Q: The target is the CARD domain of mouse nucleotide-binding oligomerization domain-containing protein 1.

Target sequence: GCHSHIKLLKINREHLVTNIRNTQCLVDNLLENGYFSAEDAEIVCACPTKPDKVRKILDLVQSKGEEVSEFFLYVLQQLEDAYVDLRLWLSEI

Starting minibinder: SILKEALERAKEIVKSKMEPKEKMKELYRIGEASFRNHDLELLEKLIEIAEDWHDKEKDIEVRFYIFMYFVVLNAMAYRERQRRRREARRQ

Computed backbone of the complex, before any changes:
């Protein structure tokens, strides 16, 4: 349905907080594609810890809607350093 | 139809007694074949199957596997949507 990406991000919040390794590359990609403003990036930067940065990214992405949430999930696959190494995982199965 | 056969196979895999990693292997093969054939409708249906399975699954480890599969399928569908948009602009 039209809200499935947001739902999956919400359901998998703590998994993402635990397993996202690099928040800067995510923010950079969201900025580059016009989904984050400079203010959004500043808000994330101000968070004191990586887990808090991830939580803030997820909150912002979800609040911006389904398109931004879909793009975020796409970026998780594209960036080998941001999240679990999905290409390695796929080669092992 | 080929679409119906692939969907029925995917549903059978999810319901089967296969180990979760083996399920993911077979489901990935269907997803990858769908992507190679530019079959966005099948990719979207596979995403729906993954979402339903995730909703019903209680084992945290299996839920992680399903989510990782979803991320992979989502990326394939996203790429195909972008390919179609580029093709439409060229016409």
């Amino acid at each position: 349905g039209c809200h499935s990406h947001i739902k999956l991000l919400k359901i998998n919040r703590e998994h993402l907080v635990t397993n996202i390794r690099n928040t800067q590359c995510l923010v950079d990609n969201l900025l580059e594609n016009g989904y984050f403003s400079a203010e959004d990036a500043e808000i994330v930067c101000a968070c004191p810890t990586k887990p808090d940065k991830v939580r803030k990214i997820l909150d912002l992405v979800q609040s911006k809607g389904e398109e931004v949430s879909e793009f975020f999930l796409y970026v998780l696959q594209q960036l080998e350093d941001a999240y679990v190494d999905l290409r390695l995982w796929l080669s092992e199965i | 139809s080929i679409l119906k056969e692939a969907l029925e196979r995917a549903k059978e895999i999810v319901k089967s007694k296969m180990e979760p990693k083996e399920k993911m292997k077979e489901l990935y093969r269907i997803g990858e074949a769908s992507f190679r054939n530019h079959d966005l409708e099948l990719l979207e249906k596979l995403i729906e199957i993954a979402e339903d399975w995730h909703d019903k699954e209680k084992d945290i480890e299996v839920r992680f596997y399903i989510f990782m599969y979803f991320v992979v399928l989502n990326a394939m569908a996203y790429r195909e949507r972008q390919r179609r948009r580029r093709e439409a602009r060229r016409q």

All structures and binding changes here are computed predictions, not measurements.

In the first round, what do D55E, A75Y and Y78V do to binding?

A: They greatly reduce predicted binding. Binder Glu55 keeps the salt bridge to target Lys7. On binder helix 4, Tyr75 spreads from target Gln77 onto Tyr74 and Gln78, while Val78 still touches target Glu70 and Tyr74. Crowding at 75 or losing the ring at 78 may be responsible. The starting design remains the parent.

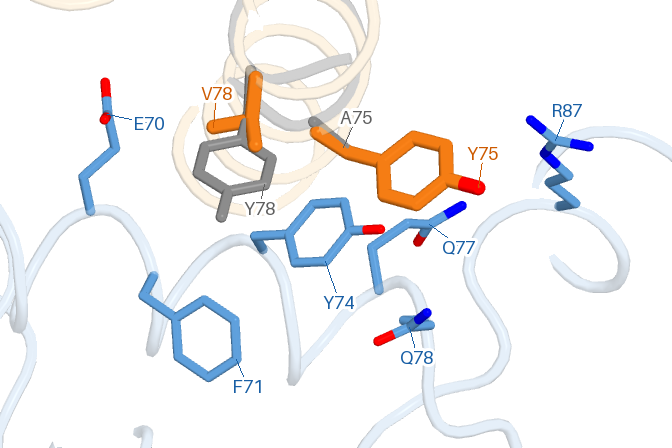
A75Y and Y78V near target Glu70, Tyr74, Gln77 and Gln78, with old side chains gray, new ones orange and target residues blue. Dashes in these pictures mark polar contacts in a single prediction; some don't hold up in repeat predictions, and the text doesn't count them.

Q: How does a variant with E51F and M68N fare against the parent?

A: It fares better in the prediction and becomes the parent. On binder helix 3, Glu51 only grazes the target, whereas Phe51 rests against its His3 and Lys7. Binder Asn68 keeps methionine's contacts with target Leu86 and Trp89 and adds hydrogen bonds to Tyr83 and Asp85. Either replacement could supply the gain.

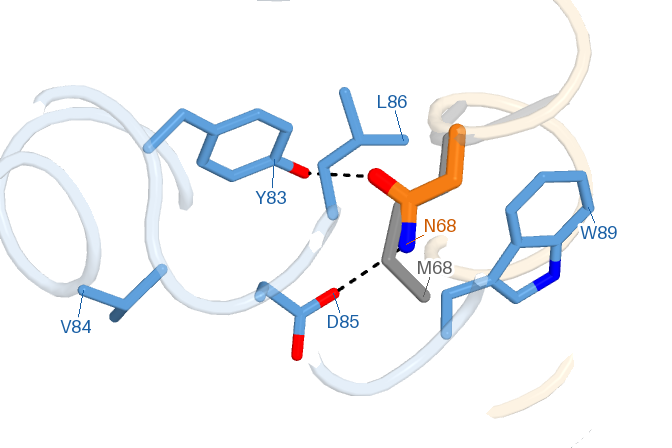
M68N beside target Tyr83, Asp85, Leu86 and Trp89.

Q: With N74L and Y78K, is binding tighter or looser?

A: Much looser, as modelled. Binder Leu74 cannot make asparagine's hydrogen bonds to target His5 and the Glu70 backbone. Binder Lys78 touches only target Tyr74, where tyrosine also covers Glu70 and Phe71.

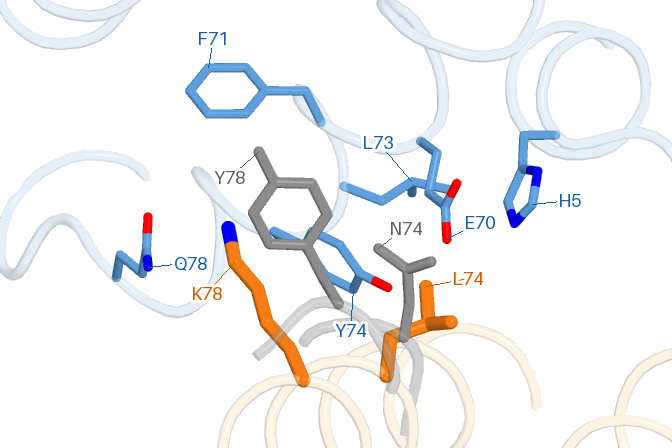
N74L and Y78K near target His5, Glu70, Phe71 and Tyr74.

Q: Are F64Y, F67N and A75W an improvement?

A: No, a large predicted step backward. The binder has no reliable placement, so its new contacts are unknown. In the parent, binder Phe67 sits among target Leu8, Asn12, His15, Leu16, Leu73 and Tyr83, a site that a small polar asparagine probably fills poorly, though the other replacements may contribute.

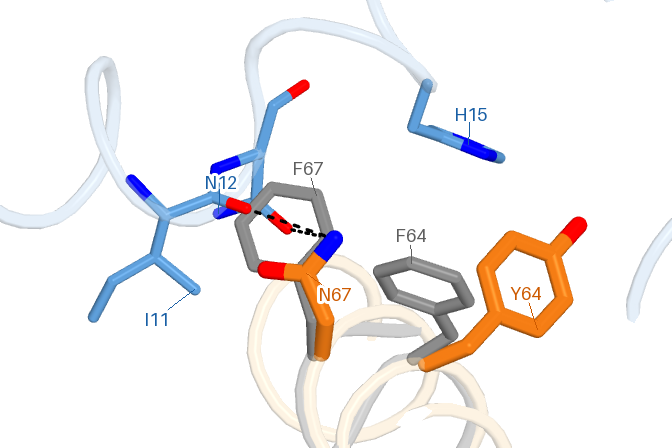
F67N and F64Y near target Ile11, Asn12 and His15, with the old binder laid onto the new pose.

Q: Do E48D, F64N and F70L make a weaker binder?

A: Not weaker, just about equivalent in the prediction, so the parent stays. Binder Asp48 hydrogen-bonds to target His3 and the Gly1 backbone, where glutamate has no steady contact. Binder Asn64 adds a hydrogen bond to target His15, and binder Leu70 still meets target Leu8. New bonds need not bring a net gain.

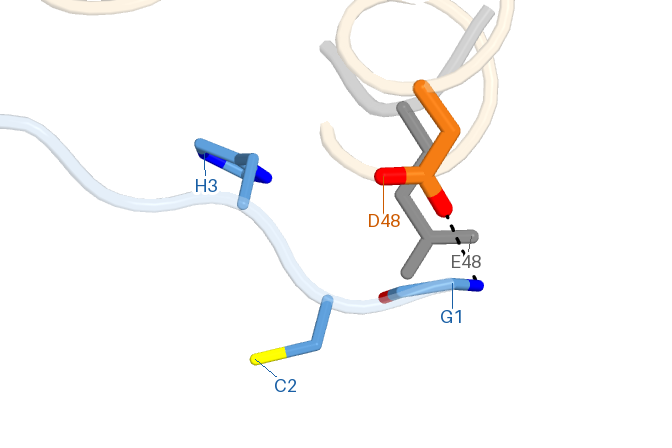
E48D beside target Gly1, Cys2 and His3.

Q: What is the consequence of F51E, Y65L and N74H?

A: Essentially unaltered predicted binding, and no new parent. Binder His74 preserves the hydrogen bond to target His5, and binder Glu51 forms one to target His3. These may offset binder Leu65, which loses tyrosine's bond to target Glu92 and only brushes Trp89.

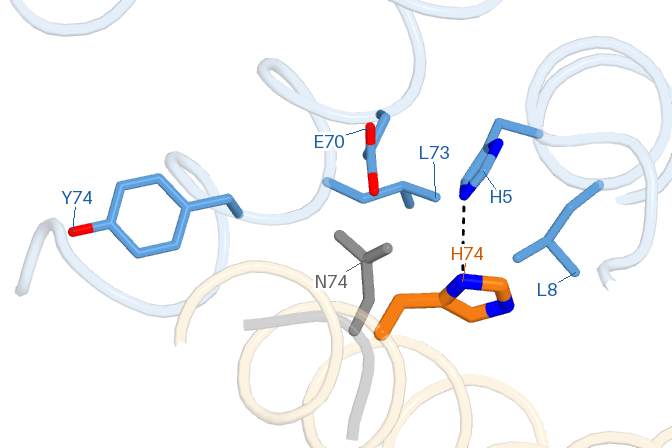
N74H near target His5, Glu70 and Leu73.

Q: How do N68H, N74L and A75Y fare?

A: Far worse, by prediction. Binder His68 gives up the hydrogen bonds to target Tyr83 and Asp85, and binder Leu74 those to target His5 and Glu70. Binder Tyr75 adds bulk without reaching new partners. Lost polar pairing and crowding are both plausible causes.

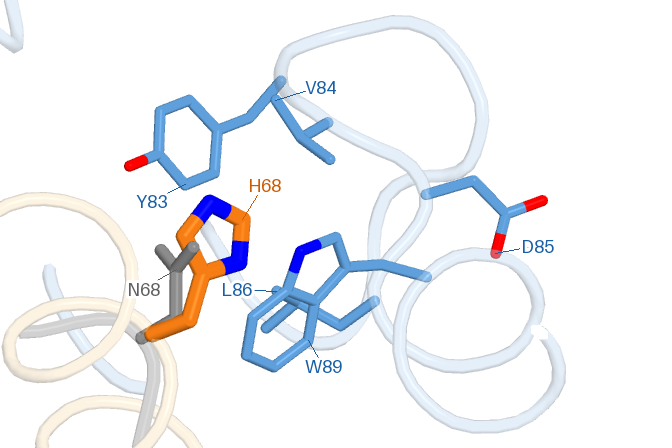
N68H among target Tyr83, Val84, Asp85, Leu86 and Trp89.

Q: Do H54Y, V72F and R81H tighten or loosen binding?

A: They are predicted to loosen it greatly. Binder Tyr54 retains histidine's contacts with target Ile11 and Asn12, but binder Phe72 leaves target Trp89, and binder His81 loses arginine's salt bridge to target Glu70. Histidine is shorter and mostly uncharged, so it is probably a poor substitute there.

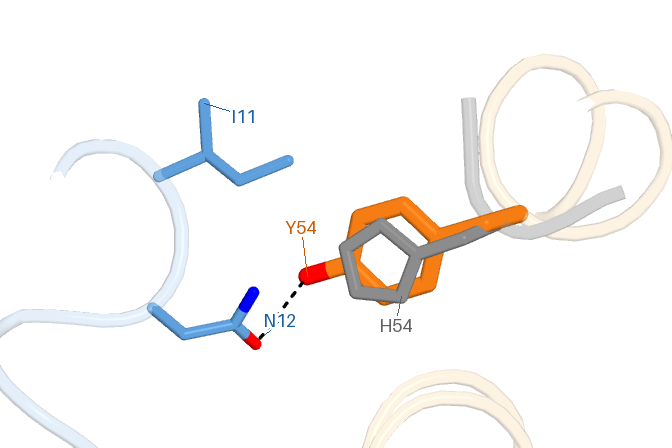
H54Y beside target Ile11 and Asn12.

Q: Do K21T, F64Y and N68M improve on the parent?

A: No, they are computed to be on par, and are not kept. Binder position 21 hardly engages either way, and binder Tyr64 still lies against target His15. Binder Met68 loses the hydrogen bonds but covers target Tyr83, Asp85, Leu86 and Trp89, suggesting that flexible packing can also serve here.

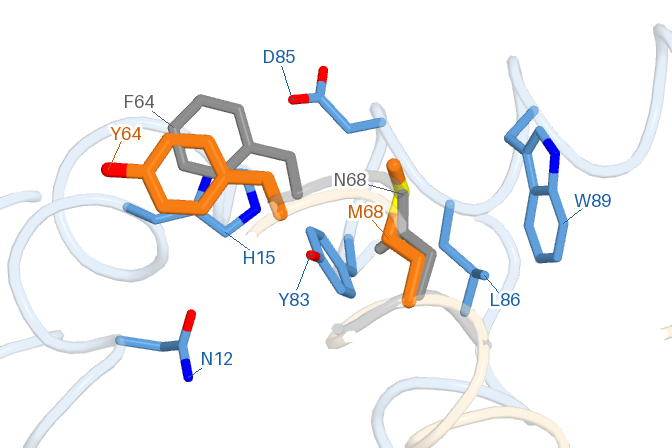
N68M and F64Y near target His15, Tyr83, Leu86 and Trp89.

Q: Would K21H, F64R and Y69P weaken the binder?

A: Yes, it is predicted to be much weaker. Binder His21 has no steady contact, while Arg64 and Pro69 still touch target His15 and Trp89, respectively. Proline lacks a backbone amide hydrogen and may distort helix 4, which would fit binder Tyr65 losing target Trp89.

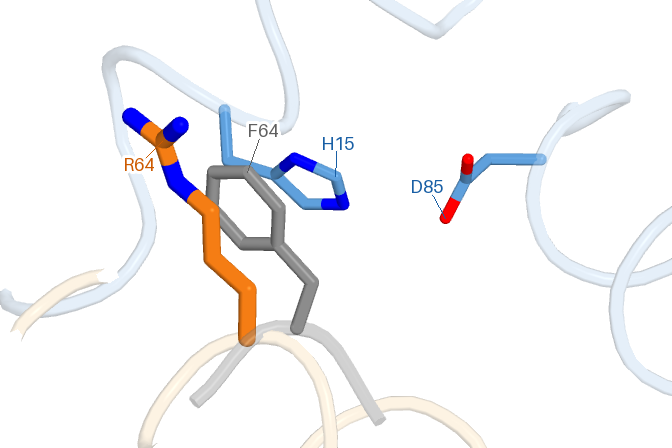
F64R near target His15 and Asp85.

Q: What follows from H54T, R63M and Y78H?

A: Sharply reduced binding, as modelled. The shorter binder Thr54 loses the hydrogen bond to target Asn12, and binder position 63 remains marginal. Binder His78 hydrogen-bonds to target Glu70 but no longer covers Phe71. The losses at 54 and 78 could both matter.

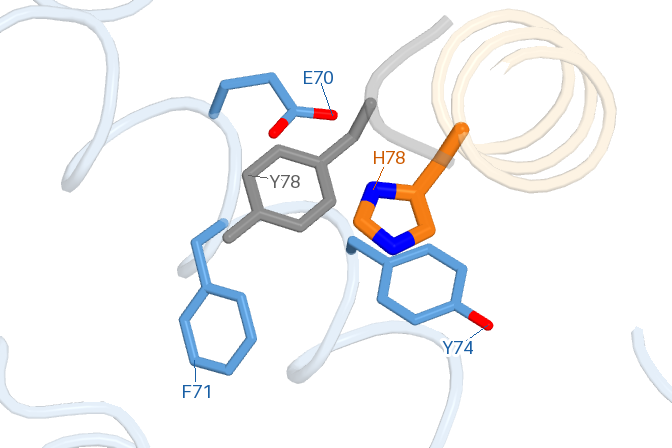
Y78H beside target Glu70, Phe71 and Tyr74.

Q: How does the Y28L, F51E and D52E variant compare?

A: It fares worse in the prediction. The pose shifts, with Leu28 on binder helix 2 meeting target Tyr83 and Leu86 instead of Trp89, Leu90 and Ile93. Binder Glu51 gains a salt bridge to target Lys7, and binder Glu52 makes no steady contact. Binder Phe67 slips off target Leu8 and Leu73, perhaps outweighing that bridge.

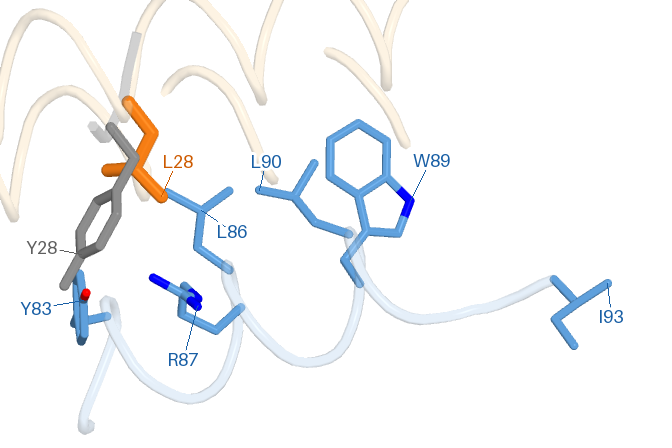
Y28L near target Tyr83, Leu86, Trp89, Leu90 and Ile93.

Q: Is binding tighter or looser with M24Y, F51L and Y78V?

A: Far looser, the model predicts. Binder Tyr24 extends from target Trp89 to Leu90 and Ile93, but binder Tyr28 loses target Trp89 and Ile93. Binder Leu51 trades target His3 and Lys7 for Ser4 and Leu8, and binder Val78 loses target Phe71. Both smaller side chains may cover the surface less well than rings.

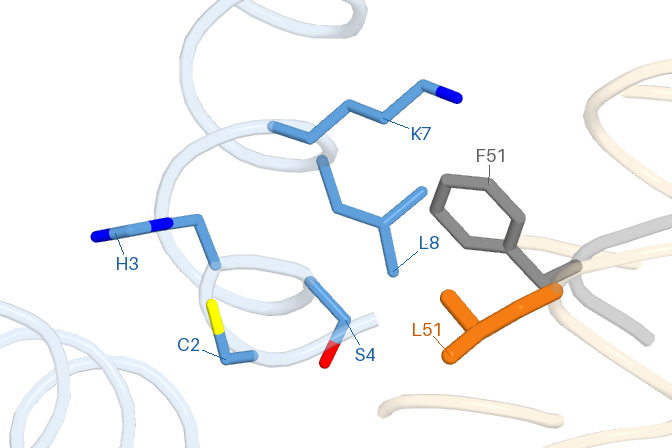
F51L near target His3, Ser4, Lys7 and Leu8.

Q: Is the R63L, N74R and Y78V variant an improvement?

A: No, a major predicted setback. Binder Leu63 settles against target Ile11, but the pose shifts. Binder Arg74 and Val78 move to target Gln77 and Gln78, abandoning the patch around target His5, Glu70 and Tyr74. Arginine may be too long for asparagine's site.

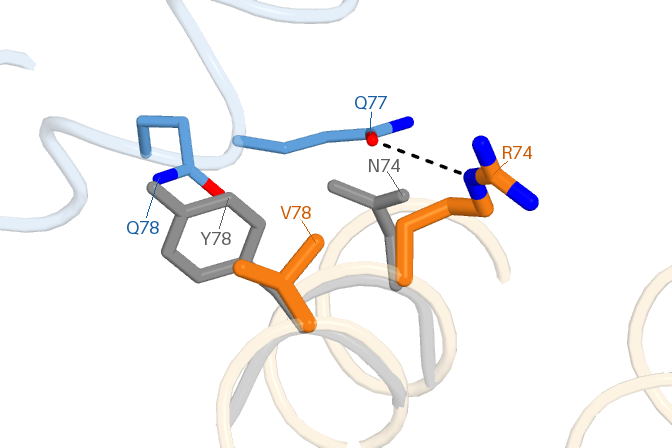
N74R and Y78V near target Gln77 and Gln78, with the old binder laid onto the new pose.

Q: Do H54T and A75D make binding weaker?

A: Yes, much weaker in the prediction. Binder Thr54 again loses the bond to target Asn12. Binder Asp75 gains one to target Gln78, but placing a charge against target Tyr74 and Gln77 may cost more than it returns.

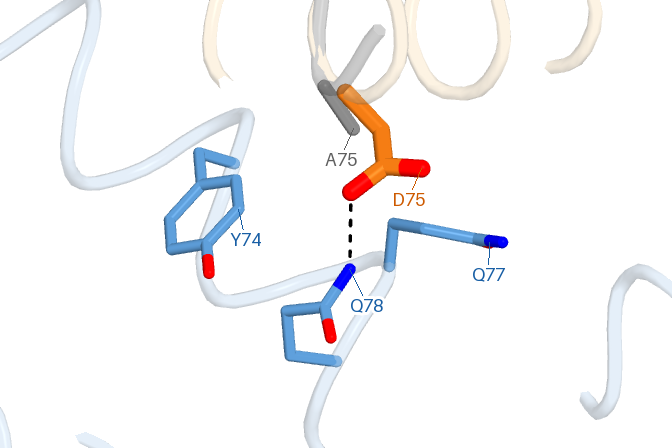
A75D beside target Tyr74, Gln77 and Gln78.

Q: What is the effect of D52K, D55E and F64N?

A: Slightly enhanced predicted binding, making this the parent. Binder Glu55 forms a salt bridge to target Lys7, which the shorter aspartate scarcely reaches in the previous parent. Binder Asn64 stays against target His15, and binder Lys52 has no steady partner. The bridge is a plausible contributor, though not isolated.

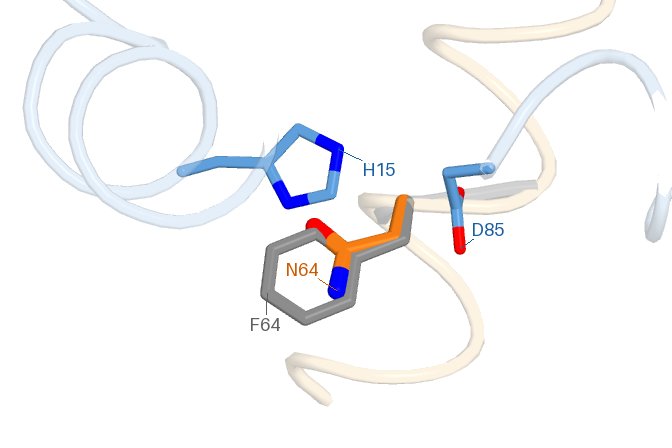
F64N near target His15 and Asp85.

Q: How do E48D, Y69L and F70L fare against this parent?

A: Better, as computed, and they are kept. Binder Asp48 exchanges a hydrogen bond to the target's Gly1 backbone for bonds to its His3 backbone and side chain. Binder Leu69 and Leu70 retain target Trp89 and Leu8, respectively, with less bulk. E48D and F70L give no net gain in round five, so Y69L or the changed background may make the difference.

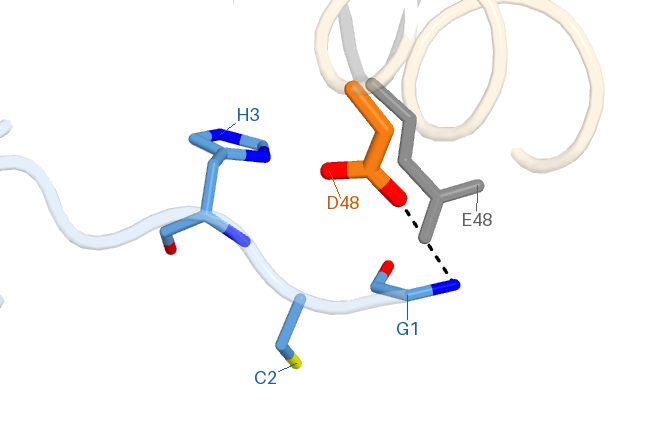
E48D near target Gly1, Cys2 and His3.

Q: Which design comes out best overall?

A: That one, carrying E48D, E51F, D52K, D55E, F64N, M68N, Y69L and F70L. It has a confidently modelled interface and is predicted to bind far better than the start.

Its sequence: SILKEALERAKEIVKSKMEPKEKMKELYRIGEASFRNHDLELLEKLIDIAFKWHEKEKDIEVRNYIFNLLVVLNAMAYRERQRRRREARRQ

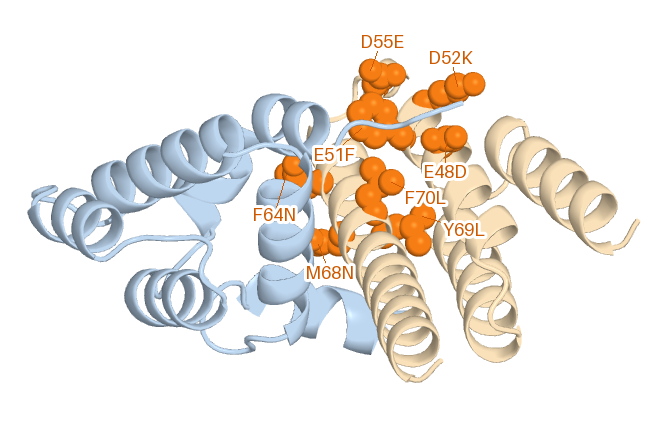
The final complex, with the target pale blue, the binder pale orange and side chains that differ from the start as orange spheres.

Q: What does this target want from a binder?

A: Because replacements come in groups, individual preferences are inferences. On binder helix 4, the predictions favor Phe67 in the largely hydrophobic site around target Leu16 and Leu73, a small Ala75, and an aromatic Tyr78 against target Glu70 and Tyr74. They favor asparagine or histidine at binder 74 to bond with target His5, asparagine or methionine at binder 68 beside target Tyr83 and Trp89, and binder Arg81 paired with target Glu70. Leucine suffices at binder 69 and 70.

On helix 3, they favor binder Asp48 and Phe51 at target His3, binder His54 at target Asn12, and binder Glu55 at target Lys7. On helix 2, binder Tyr28 covers target Trp89 and Ile93.

They disfavor binders with bulk or charge at 75, leucine or arginine at 74, proline within helix 4, or replacements of His54, Phe67 or Tyr78.